Scientist: The target is a PAS/PAC sensor hybrid histidine kinase from the Parcubacteria group, possibly just one domain of it: MTDTKKHTVLVVEDEMATALAMGSALEQEGYEVLRAADGEEGLRVALEKHPEVLLVDLKLPKMSGMDMIHALREDAWGKTARVVILTNVSDMGSLQAAMMNDTFYYLIKSDSSVADVIRAVATQLAPSA

The starting design is a 63-residue minibinder: SRVVREVDRKNAEVAASGLSPAEKRRRIRQISVDGLDEMRKQGAPAQALVDSANRWNQLIAAQ

Predicted starting complex, target first:
């Protein structure tokens, strides 16, 4: 393998303990981790740094995760950015809209282990068959 | 689930058809979104909705 670069993952999560746990686990797997605590910061960092995978909680202060993703998709780079959405049961009503864009993977936040998150990120980076 | 089986059947028929890849993706997407809405209205568990969405999204990408 000639590629020695770390893949970059942006974690957009407002709850500090959760953000640190996910970020630390991803760093342990060899990823470079960027962090944002709200949707406005998440969008700004994503457009500036172009992370290879975004891990986005739908419930965020200032700008919701779904609004962040919609704004991201308006950018030329952002149209194809790889997104893993963290969602909870109360967010299921927005799932249909997300399906129409079809560029991301879903995890239920309360039912997902750190290992599930790592696996989802790896799936987004896997080569197409 | 009965809704999931029906969606899978319809999607398989579209995937096996002679339609263009673009048309297959459009048809499978619409069938899958309608199916998710029906599952939600019938009270499907959140994990079932997510598992189905991920699986059908993967099918769309494979067309």
């Amino acid at each position: 393998m000639t590629d020695t670069k770390k893949h970059t993952v942006l974690v957009v999560e407002d709850e500090m303990a959760t953000a640190l746990a996910m970020g630390s686990a991803l760093e342990q797997e060899g990823y470079e981790v960027l962090r944002a605590a709200d949707g406005e910061e998440g969008l700004r960092v994503a457009l500036e740094k172009h992370p290879e995978v975004l891990l986005v909680d739908l419930k965020l202060p200032k700008m919701s995760g779904m609004d962040m993703i919609h704004a991201l998709r308006e950018d030329a780079w952002g149209k194809t950015a790889r997104v893993v959405i963290l969602t909870n049961v109360s967010d299921m009503g927005s799932l249909q809209a997300a399906m129409m864009n079809d560029t991301f993977y879903y995890l239920i936040k309360s039912d997902s282990s750190v290992a599930d998150v790592i696996r989802a990120v790896a799936t987004q980076l896997a080569p197409s068959a | 689930s009965r809704v999931v089986r029906e969606v899978d059947r319809k999607n398989a028929e579209v995937a096996a058809s002679g339609l263009s890849p673009a048309e297959k993706r459009r048809r499978i997407r619409q069938i899958s979104v309608d199916g998710l809405d029906e599952m939600r209205k019938q009270g499907a568990p959140a994990q079932a909705l997510v598992d189905s969405a991920n699986r059908w999204n993967q099918l769309i990408a494979a067309q």

Where do they meet?

Colleague: The structures and binding effects here, however plausible, are computed rather than measured. The target offers a helical surface bearing Met92, Leu95, Gln96, Met99 and Met100, beside Phe104 in a loop and a strand carrying Tyr105, Tyr106 and Ile108. The binder's second helix lies against the helical surface, and its third helix spans both that surface and the strand.

Scientist: What happens if the binder takes serine 32 to aspartate, aspartate 37 to tyrosine, valine 50 to glutamate and alanine 53 to leucine?

Colleague: That variant is a poorer predicted binder, with no reliable placement on the target. Originally, binder Ser32 grazes target Met99, Asp37 hydrogen-bonds to Gln96, and Val50 and Ala53 rest on hydrophobic side chains. Putting a charge among the target's Met92, Tyr106 and Ile108 could be costly, but no swap is isolated.

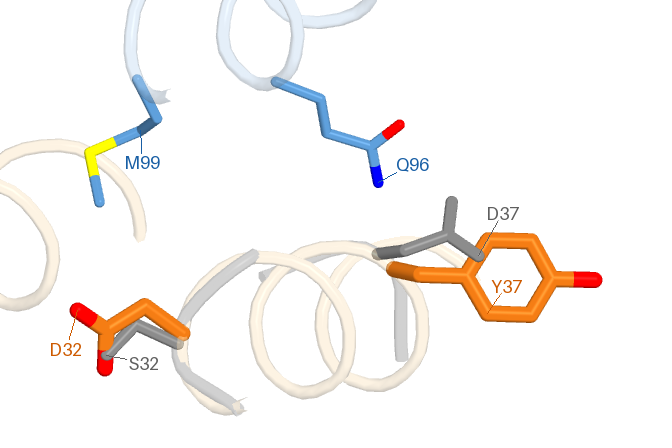
Aspartate 37 to tyrosine and serine 32 to aspartate, overlaid on the earlier pose near Gln96 and Met99, with old side chains gray, new ones orange and target residues blue. Here and below, any dashes link polar atoms that lie close in one sampled model; the text goes by what most predictions agree on, which may be fewer bonds.

Scientist: How about alanine 46 to valine with asparagine 57 to serine?

Colleague: The pair makes a poorer predicted binder, whose position is uncertain. Both sit in the third helix, where Ala46 touches target Val89 and Met92, while Asn57 touches Met99 and hydrogen-bonds to the Phe104 backbone. Added bulk, lost reach or their combination might be responsible.

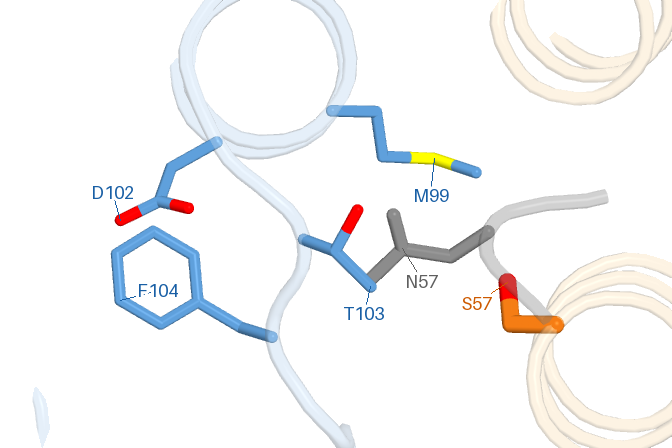
Asparagine 57 to serine, with target Met99, Asp102, Thr103 and Phe104.

Scientist: And alanine 53 to asparagine alone?

Colleague: It is a poorer predicted binder, and no dependable pose emerges. Ala53 faces the target's Leu95, Met99 and Tyr106. I infer that a polar amide suits this greasy patch badly, since it would shed water without finding good hydrogen-bond partners.

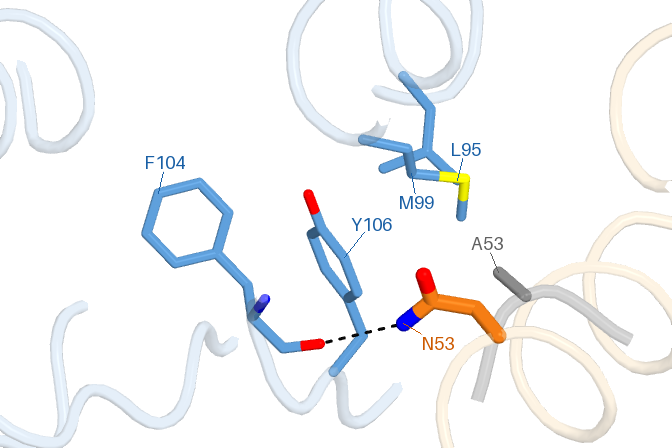
Alanine 53 to asparagine, among target Leu95, Met99, Phe104 and Tyr106.

Scientist: What about serine 32 to glutamine with alanine 53 to lysine?

Colleague: Again we get a poorer predicted binder that cannot be placed with confidence. Lysine would bring a long, charged side chain to the same hydrophobic patch. That seems the likelier problem, although glutamine near target Met99 may contribute.

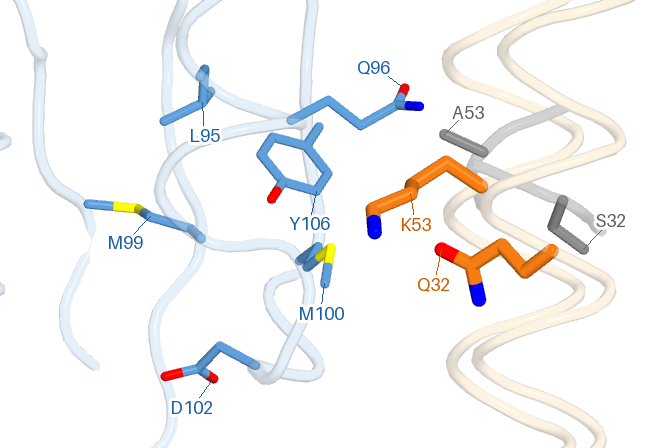
Alanine 53 to lysine and serine 32 to glutamine, with target Leu95, Gln96, Met99, Met100, Asp102 and Tyr106.

Scientist: In the second helix, what does arginine 29 to glycine do?

Colleague: It gives a poorer predicted binder with an unresolved pose. Arg29 lies against target Met100. Glycine has no side chain to offer there and also tends to loosen helices, so either effect could matter.

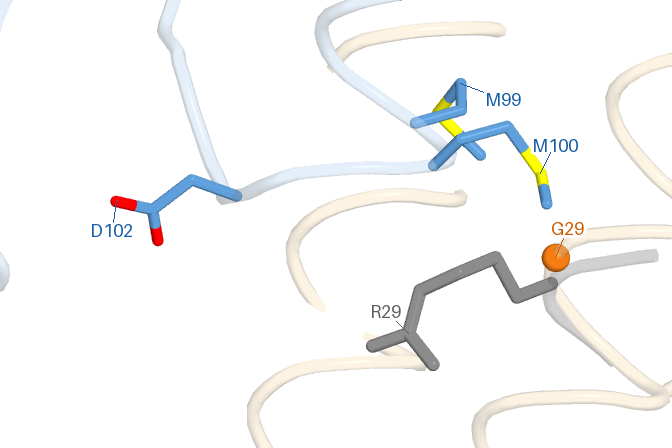
Arginine 29 to glycine, near target Met99, Met100 and Asp102.

Scientist: Suppose we combine glutamine 47 to glutamate and asparagine 54 to serine?

Colleague: The result is a poorer predicted binder, with no trustworthy new contacts to inspect. Binder Gln47 touches target Ile108, while Asn54 rests against Tyr105 and Tyr106 and hydrogen-bonds to the latter's backbone. Serine may be too short for that bond, but its effect is mixed with that of the new charge.

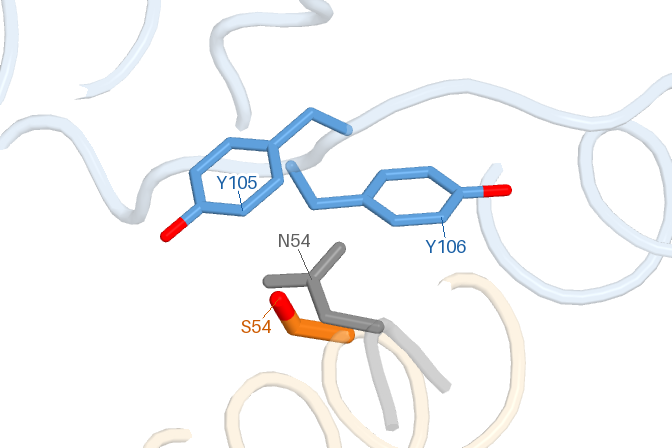
Asparagine 54 to serine, beside target Tyr105 and Tyr106.

Scientist: And glutamine 47 to lysine by itself?

Colleague: Predicted binding is about the same, so the starting sequence remains the working design. Lysine leaves target Ile108 and finds no steady partner. Binder Leu36 and Arg40 pick up Met92, while Val33 loses Met100 and Asp37 loses Gln96. Those shifts may offset one another, and the contact at position 47 looks dispensable.

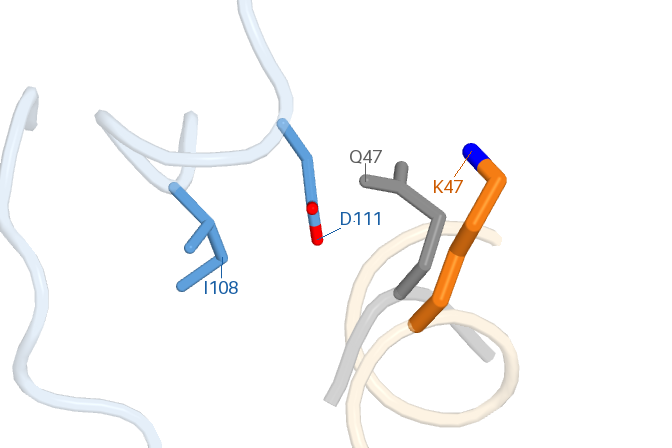
Glutamine 47 to lysine, with target Ile108 and Asp111.

Scientist: What comes of leucine 49 to isoleucine, valine 50 to glutamine, alanine 53 to valine and asparagine 54 to lysine?

Colleague: Together they yield a poorer predicted binder, without a convincing pose. The original residues form the third helix's face toward target Met92, Leu95, Met99 and the strand. Glutamine makes a hydrophobic position polar, and lysine removes the amide that bonds to Tyr106. Either could hurt, but none of the four can be judged separately.

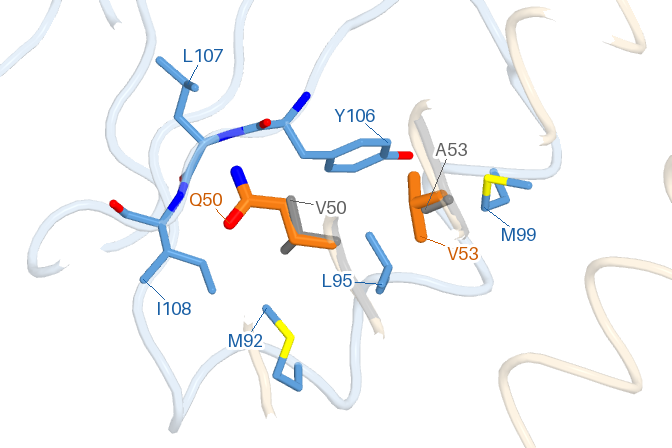
Valine 50 to glutamine and alanine 53 to valine, overlaid on the earlier pose with target Met92, Leu95, Met99, Tyr106, Leu107 and Ile108.

Scientist: How does asparagine 57 to serine fare alone?

Colleague: This is a better predicted binder, and it becomes the working design. Serine gives up the hydrogen bond to target Phe104 and only brushes that residue, Met99, Thr103 and Tyr106, so the contacts don't explain the gain. The earlier setback with this swap apparently depends on its pairing with valine at 46.

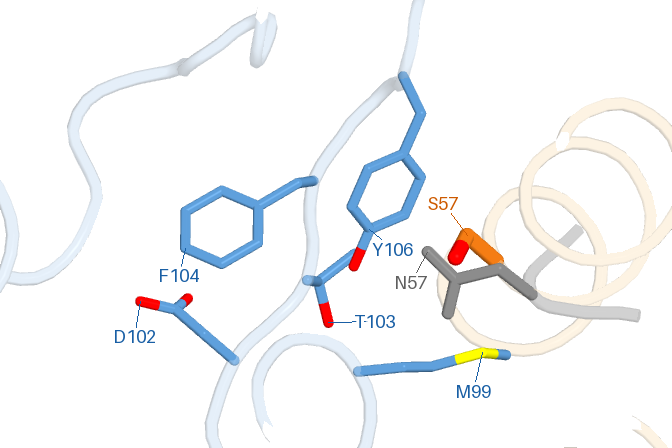
Asparagine 57 to serine, near target Met99, Asp102, Thr103, Phe104 and Tyr106.

Scientist: From there, what about serine 32 to glycine and alanine 53 to valine?

Colleague: They make a far better predicted binder, and both are kept. Position 32 still just grazes target Met99. At 53, alanine touches Leu95 and Tyr106, whereas valine touches Leu95 and Met99.

Elsewhere, binder Arg29 trades a hydrogen bond to the Met99 backbone for a salt bridge with Asp102. Val33 loses Met99 but gains a backbone hydrogen bond to Gln96, and Leu36 meets Met92 as Ala46 leaves it. Valine may fill the hydrophobic patch more snugly while glycine lets the second helix settle, though the credit belongs to the pair.

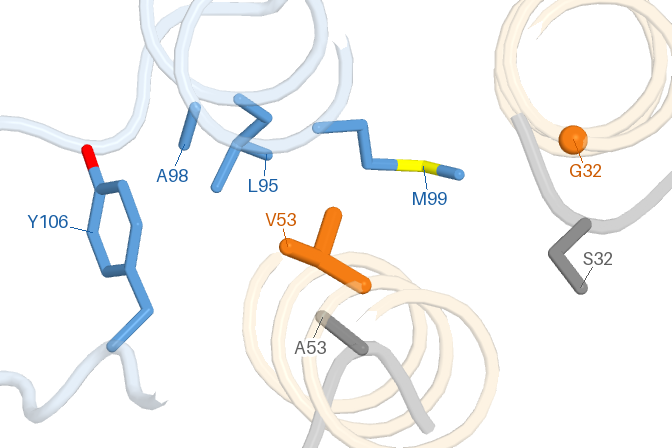
Alanine 53 to valine and serine 32 to glycine, with target Leu95, Ala98, Met99 and Tyr106.

Scientist: What if we add alanine 46 to valine and serine 52 to alanine?

Colleague: The variant is a better predicted binder, so both swaps carry forward. Their own contacts explain little: position 46 skims target Ser90 before and after, and 52 has no steady partner. Binder Leu36 shifts from Met92 to Met99, which Ile60 now reaches too. Alanine might steady the helix. Valine at 46 also appears in a poorer variant, so its effect may depend on the surrounding sequence.

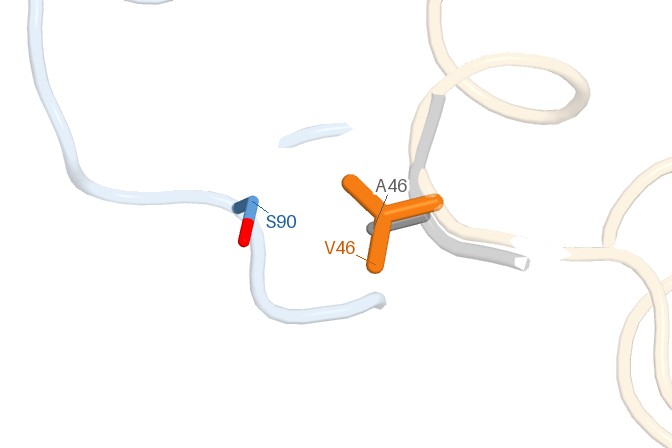
Alanine 46 to valine, beside target Ser90.

Scientist: And glycine 18 to proline, arginine 29 to lysine, aspartate 37 to serine and glutamine 47 to lysine?

Colleague: A better predicted binder results, and all four enter the working design. Lys29 keeps arginine's contact with target Met100 and its salt bridge to Asp102, adding a hydrogen bond to the Met100 backbone. Ser37 preserves the hydrogen bond to Gln96, and Leu36 regains Met92. Position 47 loses a faint touch on target Asp111, while 18, in a loop, has no steady contact either way. The added bond is a plausible contributor, but it isn't isolated.

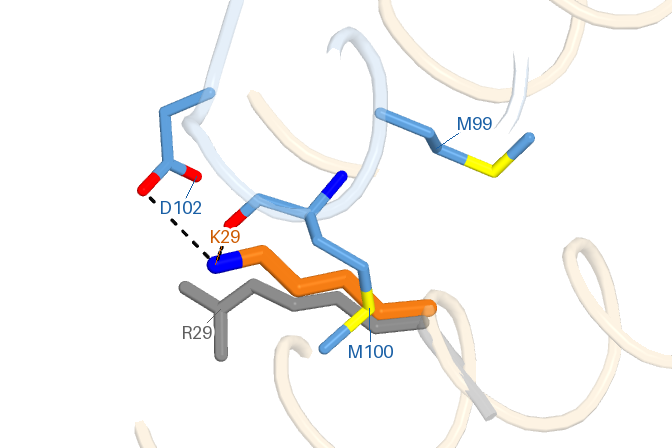
Arginine 29 to lysine, with target Met99, Met100 and Asp102.

Scientist: What does asparagine 54 to arginine do?

Colleague: It produces a far poorer predicted binder. Arginine still touches target Tyr105 but loses both the contact with Tyr106 and the bond to its backbone. Binder Ser57 gains a hydrogen bond to the Thr103 backbone and contact with Phe104, without making up the difference. This suggests that the short amide has the reach and geometry that the strand's backbone needs.

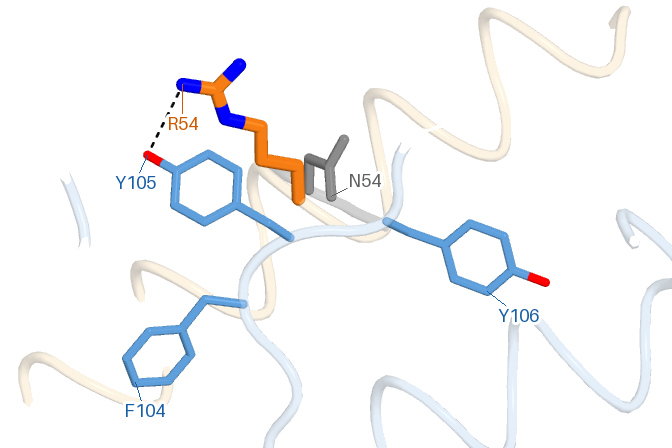
Asparagine 54 to arginine, beside target Phe104, Tyr105 and Tyr106.

Scientist: How about arginine 40 to isoleucine with isoleucine 60 to alanine?

Colleague: That too is a far poorer predicted binder. Position 40 keeps touching target Met92, but Ala60 cannot reach Met99. Binder Lys29 and Val33 lose their hydrogen bonds, Leu36 moves from Met92 to Leu95, and Val53 picks up Met99. Losing the larger hydrophobic side chain at 60 may unsettle the interface, though the swap at 40 could share the blame.

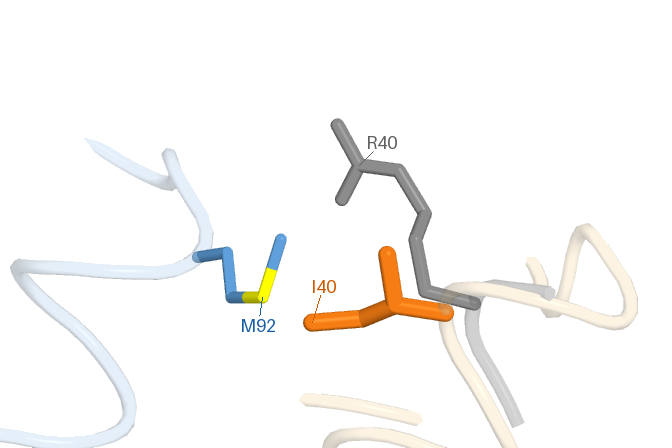
Arginine 40 to isoleucine, against target Met92.

Scientist: Take lysine 29 to arginine, leucine 49 to alanine, valine 53 to isoleucine and serine 57 to alanine. What then?

Colleague: The combination is a far poorer predicted binder. Arg29 keeps the salt bridge but lacks the bond to target Met100, Ala49 holds Met92 but loses Leu95, and Ile60 leaves Met99. There are gains as well: binder Ile53 adds Met99 and Tyr106, Ala57 settles against Phe104, and Leu36 and Val50 reach Leu95. New contacts evidently need not mean a better fit, though the responsible swap is unclear.

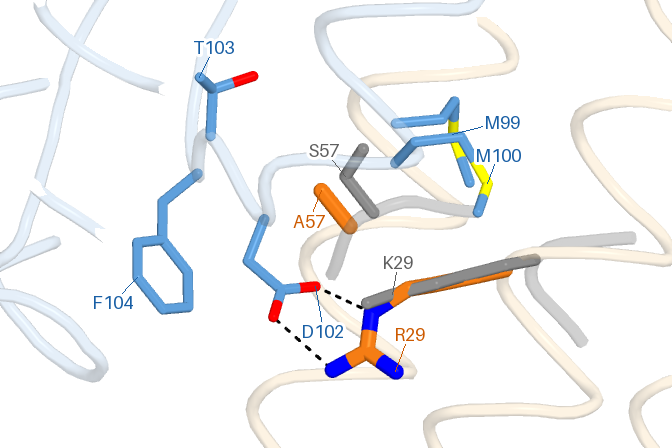
Lysine 29 to arginine and serine 57 to alanine, with target Met99, Met100, Asp102, Thr103 and Phe104.

Scientist: What about valine 33 to alanine, leucine 49 to phenylalanine, tryptophan 56 to phenylalanine and glutamine 58 to histidine?

Colleague: These give a far poorer predicted binder with no reliable pose. In the working design, Val33 meets target Gln96 and Met100, Leu49 meets Met92 and Leu95, Trp56 lies against Met99, and Gln58 skims Phe104 and Tyr105. Shrinking 33 and 56 could leave gaps while a ring at 49 crowds its neighbours, but these effects can't be separated.

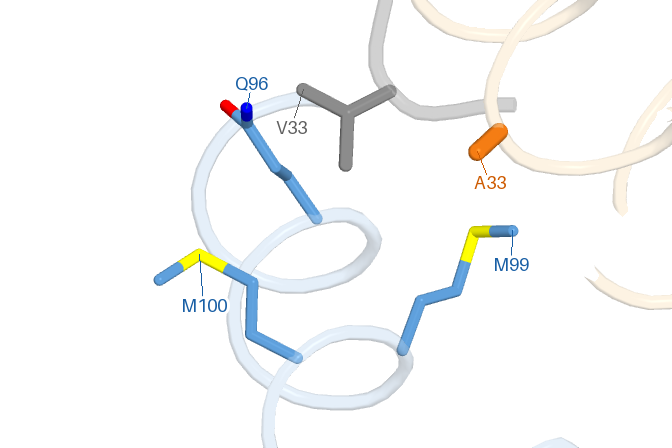
Valine 33 to alanine, near target Gln96, Met99 and Met100.

Scientist: Which design comes out best overall?

Colleague: The working design carrying Pro18, Lys29, Gly32, Ser37, Val46, Lys47, Ala52, Val53 and Ser57. It is a far better predicted binder than the start, with a confidently modelled interface. Its sequence is: SRVVREVDRKNAEVAASPLSPAEKRRRIKQIGVDGLSEMRKQGAPVKALVDAVNRWSQLIAAQ

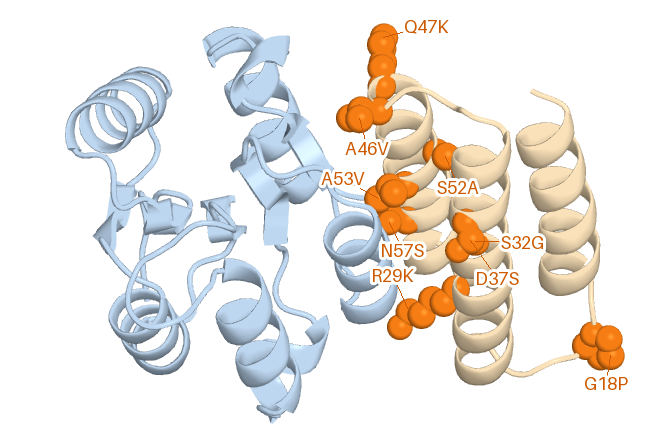
The final complex, with the target pale blue, the binder pale orange and side chains that differ from the start as orange spheres.

Scientist: So what does this target want from a binder?

Colleague: The predictions favor a closely fitted hydrophobic face. Binder Val33, Leu36, Leu49, Val53, Trp56 and Ile60 cover the target's Met92, Leu95, Met99 and Met100, with Arg40 also against Met92. Val50 meets Tyr106 and Ile108, and Ala61 meets Phe104.

Around that face, they favor asparagine at 54 for the target's Tyr106 backbone, a long positive side chain at 29 for Met100 and Asp102, and a hydrogen-bonding residue at 37 for Gln96. Serine is preferred to asparagine at 57, and valine at 53 does well alongside glycine at 32.

Single swaps argue against asparagine at 53, arginine at 54 and glycine at 29. More tentatively, the combined swaps argue against polar or charged side chains at 50, a charge at 53, and trimming the hydrophobic residues at 33, 49, 56 and 60.